# Mutating a nanobody against a DUF2508 domain-containing protein

The target, a DUF2508 domain-containing protein from Clostridiaceae: MNRYSVVQYLLRKGSKYTPKQKKLLKDIEMARQELERCRIYFDTVKDPHLVDYAIYMEEAAKAKYMYLLNEMKKNKIKLKYKNISKNLDNNRKLS

The starting binder, a 121-residue nanobody (VHH): DVQLQESGGGSVQAGGSLTLSCTASGLISNLRYIGWYRQAPGKERELIATITDSRMILYKDSVQGRFIITRDNTGDNTKSTVTLQMNRLKPEDTAVYYCNTYDKVTGEHTWGQGTRVTVSS

Structure prediction before any mutation:
């Protein structure tokens, strides 16, 4: 819950952000959820013939997530590191 | 055809470390990934770590942070060596560890013969 609570908090403060920034925050949240689903699928796959599919799914989800994080930096969405760093540290396990 | 040779198994006390090695040789240019599975007594074989042809690394959650997979492709297209450094070993890590490859052109898996790891408390 802590991962989503920070992004949900920022969206709730949406009057601070432009429409482009709000969309970016929503897209980042959705990409994080999809990457989490891909991680779970990889962790539970049993059939070796489905492993390559699981790997491709996770590669794609990670690429999209990383793209969106870079767009957040370009659009100057500054995140308070204390609150966000816990979520980002948890996402480091995705490598 | 791909040939796999595993090494590095053995016995260690809980909290200890071991390094497993797998050398893939032969027609390795089409390998999508090289990975490690393990099979504990009475359990199903489980995938624990992979490294892909794009050098992406994926771990099962139960070993994340304790195991480190690396790949050495030092310009010799006939061989590739993958190393699994296993740290902070627990008795539940006791298993036969199998190296595995997947050929993305043929769709075939190749399996090593396995190397035994025993972790005593």
């Amino acid at each position: 819950m802590n991962r989503y609570s920070v992004v949900q908090y920022l969206l709730r403060k949406g009057s601070k952000y432009t429409p482009k920034q709000k969309k970016l925050l929503k897209d980042i949240e959705m990409a994080r959820q999809e990457l989490e689903r891909c991680r779970i699928y990889f962790d539970t796959v049993k059939d070796p013939h489905l492993v390559d599919y699981a790997i491709y799914m996770e590669e794609a989800a990670k690429a999209k997530y990383m793209y969106l994080l870079n767009e957040m930096k370009k659009n100057k969405i500054k995140l308070k590191y204390k609150n966000i760093s816990k979520n980002l540290d948890n996402n480091r396990k995705l490598s | 055809d791909v040939q796999l040779q595993e090494s590095g198994g053995g016995s260690v006390q809980a909290g200890g470390s071991l390094t497993l090695s797998c050398t893939a040789s032969g027609l390795i240019s089409n390998l999508r990934y090289i990975g490690w599975y393990r099979q504990a007594p009475g359990k199903e074989r489980e995938l624990i770590a992979t490294i892909t042809d794009s050098r992406m690394i994926l771990y099962k959650d139960s070993v994340q942070g304790r195991f480190i997979i690396t790949r050495d492709n030092t310009g010799d297209n006939t061989k590739s060596t993958v190393t699994l450094q296993m740290n902070r070993l627990k008795p539940e890590d006791t298993a036969v560890y199998y190296c595995n490859t997947y050929d993305k052109v043929t769709g075939e898996h190749t399996w090593g013969q396995g190397t035994r790891v025993t972790v005593s408390s």

The site is mostly helical. Target F42, P48, V51 and I55 offer nonpolar surface, alongside acidic D43, D52, E58 and E59, and the nanobody meets them with its framework and all three CDR loops. Numbering is sequential along each chain and follows no antibody scheme.

All structures and binding effects here are computed predictions, and none has been measured. Each design is built from and compared with the best one so far, called the reference.

## Y33I/S54R

Q: Binder Y33 in CDR1 rests against target V51, D52 and I55, while binder S54 in CDR2 hydrogen-bonds to target E59. Could Y33I/S54R boost binding?

A: No, it is predicted to reduce binding. The model cannot place this binder reliably. Losing the broad tyrosine ring may be costly, but the two mutations cannot be judged separately.

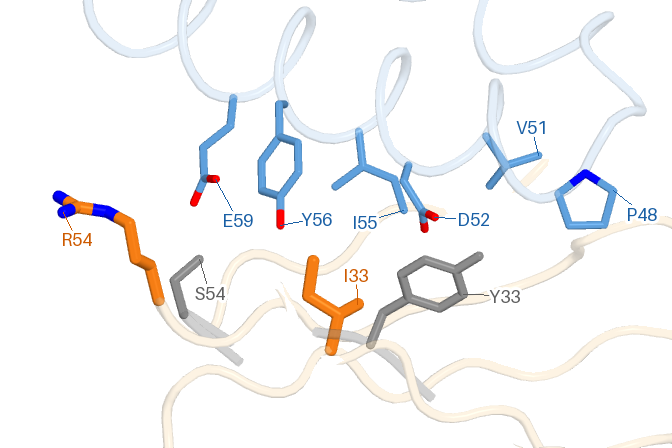
Y33I/S54R near target V51, D52, I55 and E59, with old side chains gray, new ones orange and target residues blue. The close-ups each come from a single predicted structure, whose polar contacts are dashed; the description keeps to bonds found in a majority of the models.

## R32V/Y59W/Y102R

Q: Binder R32 (CDR1) forms salt bridges with target D52 and E59 and lies against target Y56. Binder Y59 (CDR2) grazes target F42, and binder Y102 (CDR3) contacts target D52. Where does R32V/Y59W/Y102R stand relative to the reference?

A: Behind it in predicted binding, with no dependable pose. An arginine at binder position 102 might in principle pair with target D52, but this combination shows no net benefit.

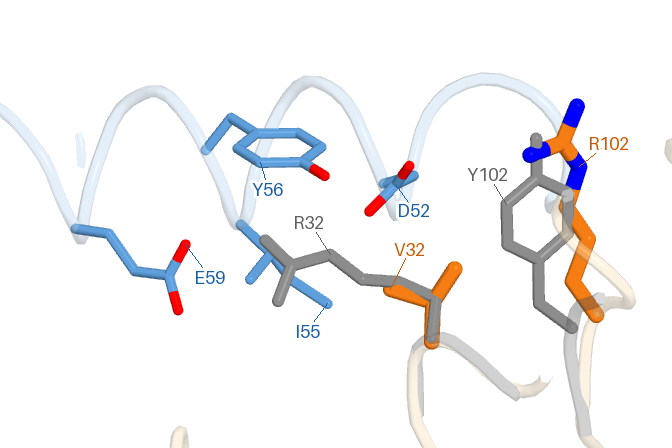
R32V and Y102R laid onto the earlier design's pose, near target D52, I55, Y56 and E59.

## R32I

Q: Here only binder R32 changes, the residue that pairs with target D52 and E59. Does R32I make the binder stickier?

A: No, it is modelled as less sticky, and its placement is uncertain. Isoleucine cannot form salt bridges, though it is unclear whether the cost comes from that loss or from fitting a branched side chain into this loop.

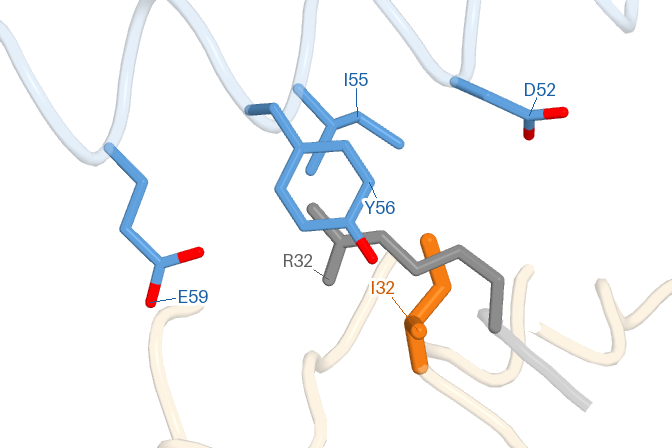
R32I beside target D52, I55, Y56 and E59.

## R32K/S54L

Q: Binder R32 and S54 both reach target E59, and the arginine also meets target D52 and Y56. Is the interaction likely to be reinforced by R32K/S54L?

A: No, it is predicted to be undermined, and no clear binding mode emerges. Keeping a positive charge at binder position 32 is not enough in this pair, where leucine may sit poorly beside the target's glutamate.

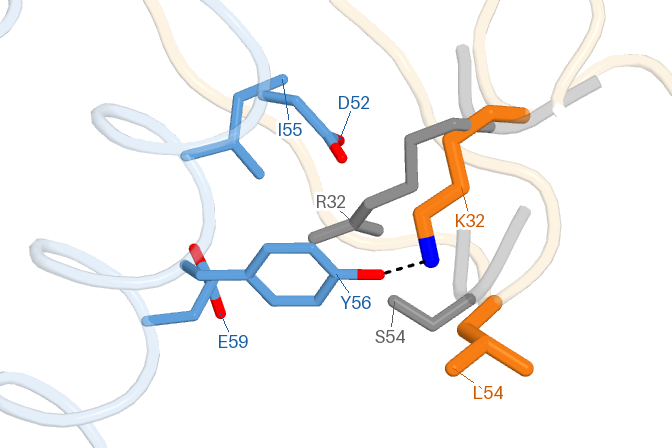
R32K/S54L beside target D52, I55, Y56 and E59.

## R55G/H109L

Q: Binder R55 (CDR2) has no lasting contact with the target. Binder H109 (CDR3) leans on target P48 and hydrogen-bonds to its backbone. Does R55G/H109L give better affinity than the reference has?

A: Yes, better predicted affinity, and this design becomes the reference. Binder L109 gives up the hydrogen bond but packs against both target P48 and H49. Elsewhere, binder T50 gains contact with target I55, and binder S54 loses its bond to target E59. Leucine plausibly suits the faces of the two rings, although glycine could also help by letting CDR2 adjust.

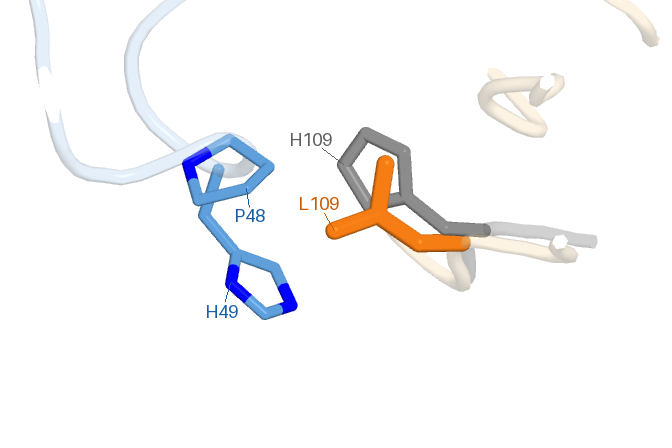
H109L beside target P48 and H49.

## L58I/L109H

Q: Binder L58 (CDR2) nestles against target F42, I55 and E58, and binder L109 covers target P48 and H49. Could L58I/L109H boost binding?

A: No, it is expected to reduce binding sharply. Binder I58 keeps the same partners, while H109 regains its bond to the backbone of target P48 and loses the packing against target H49. Binder S54 bonds to target E59 again, and binder T50 leaves target I55. Packing may matter more here than the recovered hydrogen bonds, though isoleucine's different shape could share the blame.

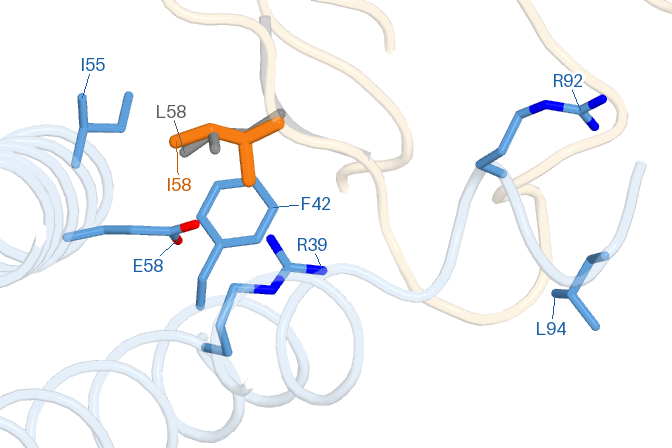
L58I among target residues including F42, I55 and E58.

## Y33S/L58P/L109V

Q: Binder Y33 meets target V51, D52 and I55; binder L58 meets target F42, I55 and E58; and binder L109 meets target P48 and H49. Where does Y33S/L58P/L109V stand?

A: Far behind the reference in predicted binding, without a trustworthy pose. Shrinking three packing side chains probably removes much of the buried surface, and proline may also distort the backbone.

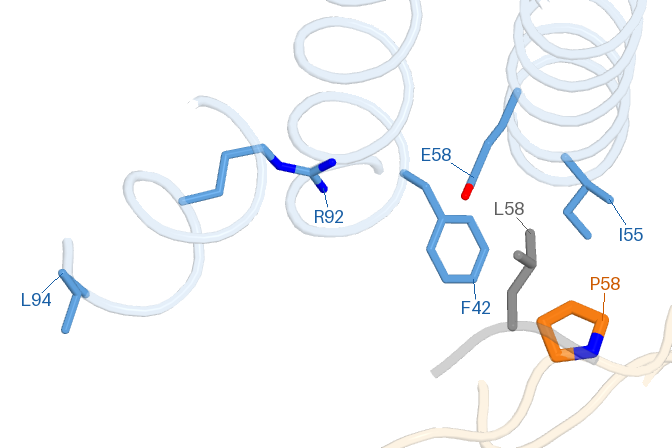
L58P near target F42, I55 and E58.

## R32P/M56F/G107K

Q: In the reference, binder R32 forms salt bridges with target D52 and E59 and hydrogen-bonds to target Y56. Binder M56 (CDR2) contacts target E59, and binder G107 (CDR3) skims target H49. Does R32P/M56F/G107K make the binder stickier?

A: Yes, it is modelled as stickier, and all three mutations pass into the new reference. Binder F56 spreads across target I55, E59 and K62, and binder Y102 gains contact with target H49. Binder P32 only brushes target D52 and Y56, and binder K107 stays at the fringe of target H49.

The arginine's salt bridges are therefore dispensable in this combination. The phenyl ring's wider packing is a plausible source of the gain, but proline could also help by stiffening CDR1.

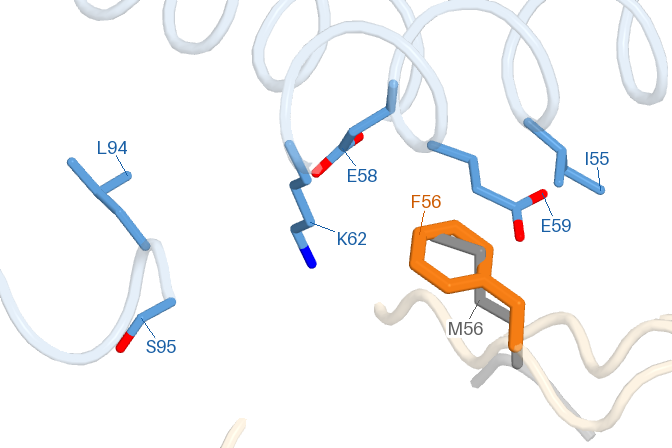
M56F near target I55, E58, E59 and K62.

## P32L/F56N/Y59H

Q: Binder F56 lies on target I55, E59 and K62. Binder P32 lightly touches target D52 and Y56, as binder Y59 does target F42. Is the interaction likely to be reinforced by P32L/F56N/Y59H?

A: No, it is predicted to be badly undermined, and the binder finds no convincing position. Small, polar asparagine is unlikely to replace the ring's packing, although the other mutations may contribute.

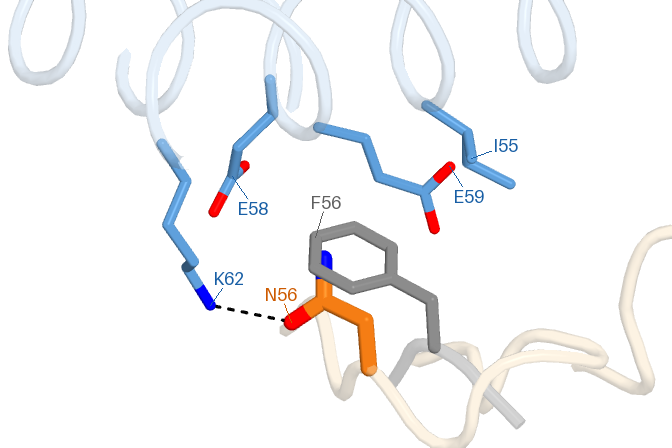
F56N near target I55, E58, E59 and K62.

## P32V/Y33L/L109P

Q: Binder P32 sits at the edge of target D52 and Y56. Binder Y33 contacts target V51, D52 and I55, and binder L109 contacts target P48 and H49. Does P32V/Y33L/L109P give better affinity?

A: No, far poorer predicted affinity, with a pose too uncertain to read. Two packing residues change while CDR1 loses a proline and CDR3 gains one, so both surface fit and loop shape may suffer.

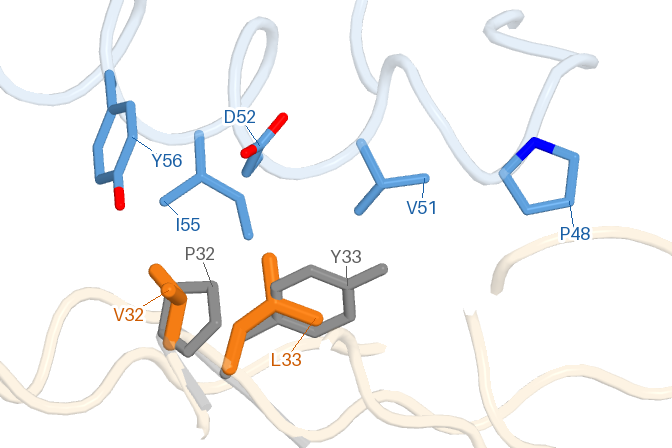
P32V and Y33L laid onto the earlier design's pose, near target V51, D52, I55 and Y56.

## I28V/F56M

Q: Binder I28 (CDR1) makes no consistent target contact, whereas binder F56 rests on target I55, E59 and K62. Could I28V/F56M boost binding?

A: No, it is expected to reduce binding greatly, and the complex is no longer modelled with confidence. The return to flexible methionine is the likelier cause, which supports a role for the phenyl ring. An indirect effect of I28V on CDR1 remains possible.

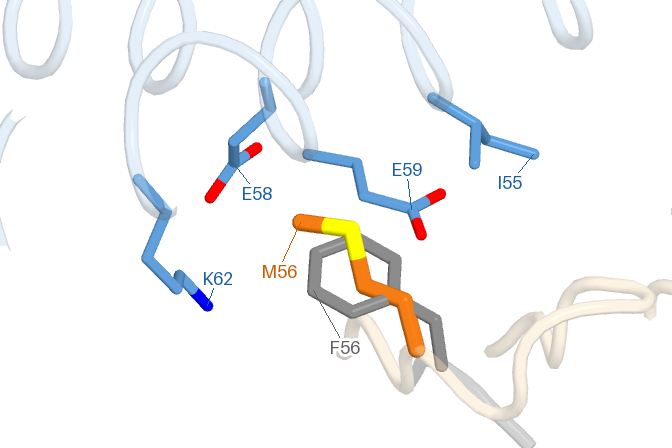
F56M near target I55, E58, E59 and K62.

## T50S

Q: Binder T50 in CDR2 sits against target F42 and I55. Where does T50S stand relative to the reference?

A: Far behind in predicted binding, with no settled pose. Serine keeps the hydroxyl and lacks only a methyl group. That methyl probably fills space against the two hydrophobic target residues or steadies the local backbone.

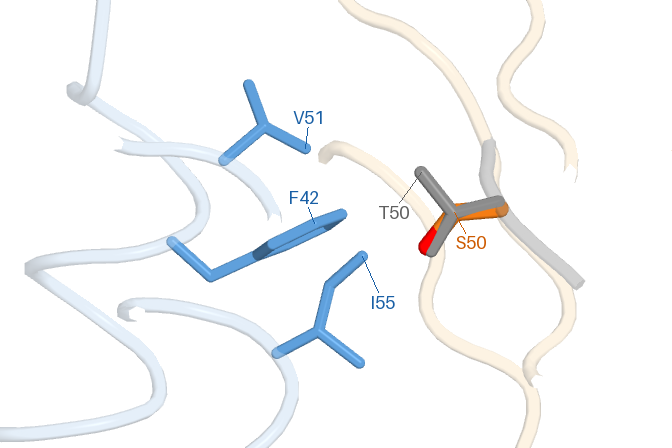
T50S beside target F42, V51 and I55.

## T50E/N100Y

Q: Binder T50 contacts target F42 and I55, and binder N100 (CDR3) just reaches target P48. Does T50E/N100Y make the binder stickier?

A: No, it is modelled as much less sticky, and its contacts cannot be assigned reliably. Glutamate would bring a longer, charged side chain onto a nonpolar patch, a likely penalty. The bulky tyrosine may add crowding.

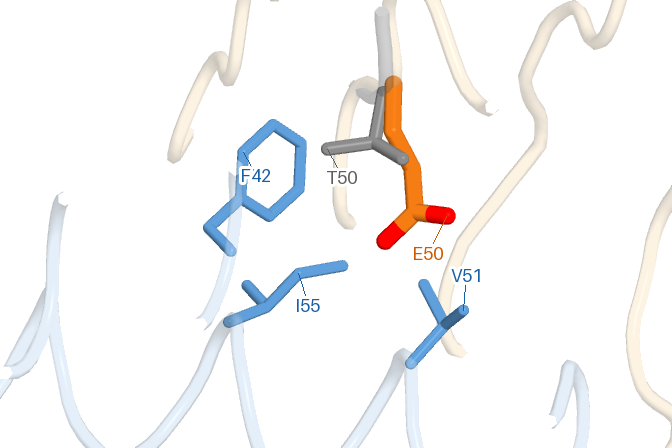
T50E laid onto the earlier design's pose, beside target F42, V51 and I55.

## S54Q/F56Y/Y102F

Q: Binder S54 now only grazes target E59. Binder F56 contacts target I55, E59 and K62, and binder Y102 contacts target H49 and D52. Is the interaction likely to be reinforced by S54Q/F56Y/Y102F?

A: No, it is predicted to be severely undermined. One ring gains a hydroxyl, another loses one, and a polar side chain lengthens. With no credible pose, contacts cannot explain why these modest changes cost so much.

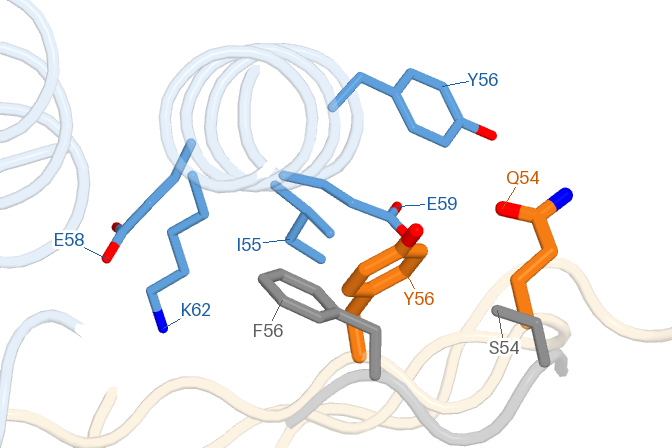
S54Q and F56Y laid onto the earlier design's pose, near target I55, E58, E59 and K62.

## Y102K

Q: Binder Y102 lies against target H49 and D52. Does Y102K give better affinity than the reference has?

A: Yes, better predicted affinity, and this design becomes the reference. Binder K102 still packs against target D52, now forms a salt bridge with it, and hydrogen-bonds to the backbone of target H49. The gain belongs to this mutation alone, probably because lysine's carbon chain preserves packing while its charged tip satisfies both polar partners.

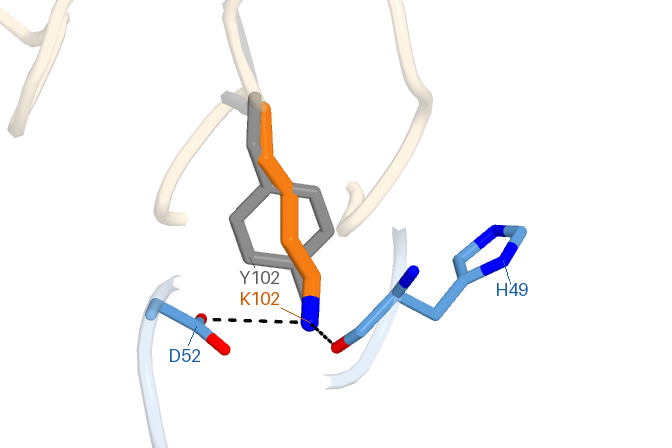
Y102K beside target H49 and D52, with the old binder laid onto the new pose.

## N100D

Q: Binder N100 makes only glancing contact with target P48. Could N100D boost binding?

A: No, it is predicted to reduce binding greatly. Binder D100 has no stable target contact, while binder framework residue Y37 gains one with target P48. These shifts do not explain the drop. A negative charge may be costly to bury or may unsettle CDR3.

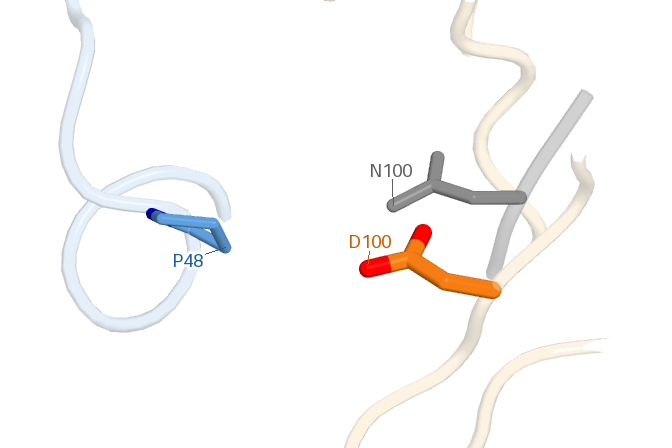
N100D near target P48.

## The best design

The best design carries R32P/R55G/M56F/Y102K/G107K/H109L. It is predicted to bind far better than the starting nanobody, and its interface is modelled with confidence.

Its sequence: DVQLQESGGGSVQAGGSLTLSCTASGLISNLPYIGWYRQAPGKERELIATITDSGFILYKDSVQGRFIITRDNTGDNTKSTVTLQMNRLKPEDTAVYYCNTKDKVTKELTWGQGTRVTVSS

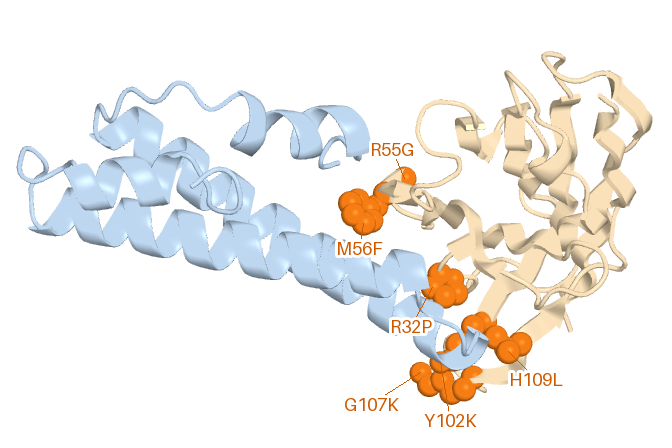
The whole final complex, with the target pale blue, the binder pale orange and side chains that differ from the start as orange spheres.

## What this target wants from a binder

The predictions favor close packing over target F42, V51 and I55, supplied by binder Y33, L47, T50 and L58. The clearest evidence is at binder position 50, where even removing threonine's methyl is very costly. Phenylalanine appears to suit binder position 56, which meets target I55, E59 and R92 in the final model. Binder L109 and W111 give target P48 a nonpolar cover.

Around this core, the predictions favor lysine at binder position 102 to engage target D52 and the backbone of target H49. The framework adds a salt bridge from binder E44 to target K46, and hydrogen bonds from binder K60 and D61 to target D43. Salt bridges from binder position 32 are not required, at least with P32 and F56 together.

The predictions argue directly against serine at binder position 50 and aspartate at 100. They also discourage glutamate at 50 and replacing binder Y33, F56, L58 or L109, even with similar side chains, although that evidence comes only from combined mutations.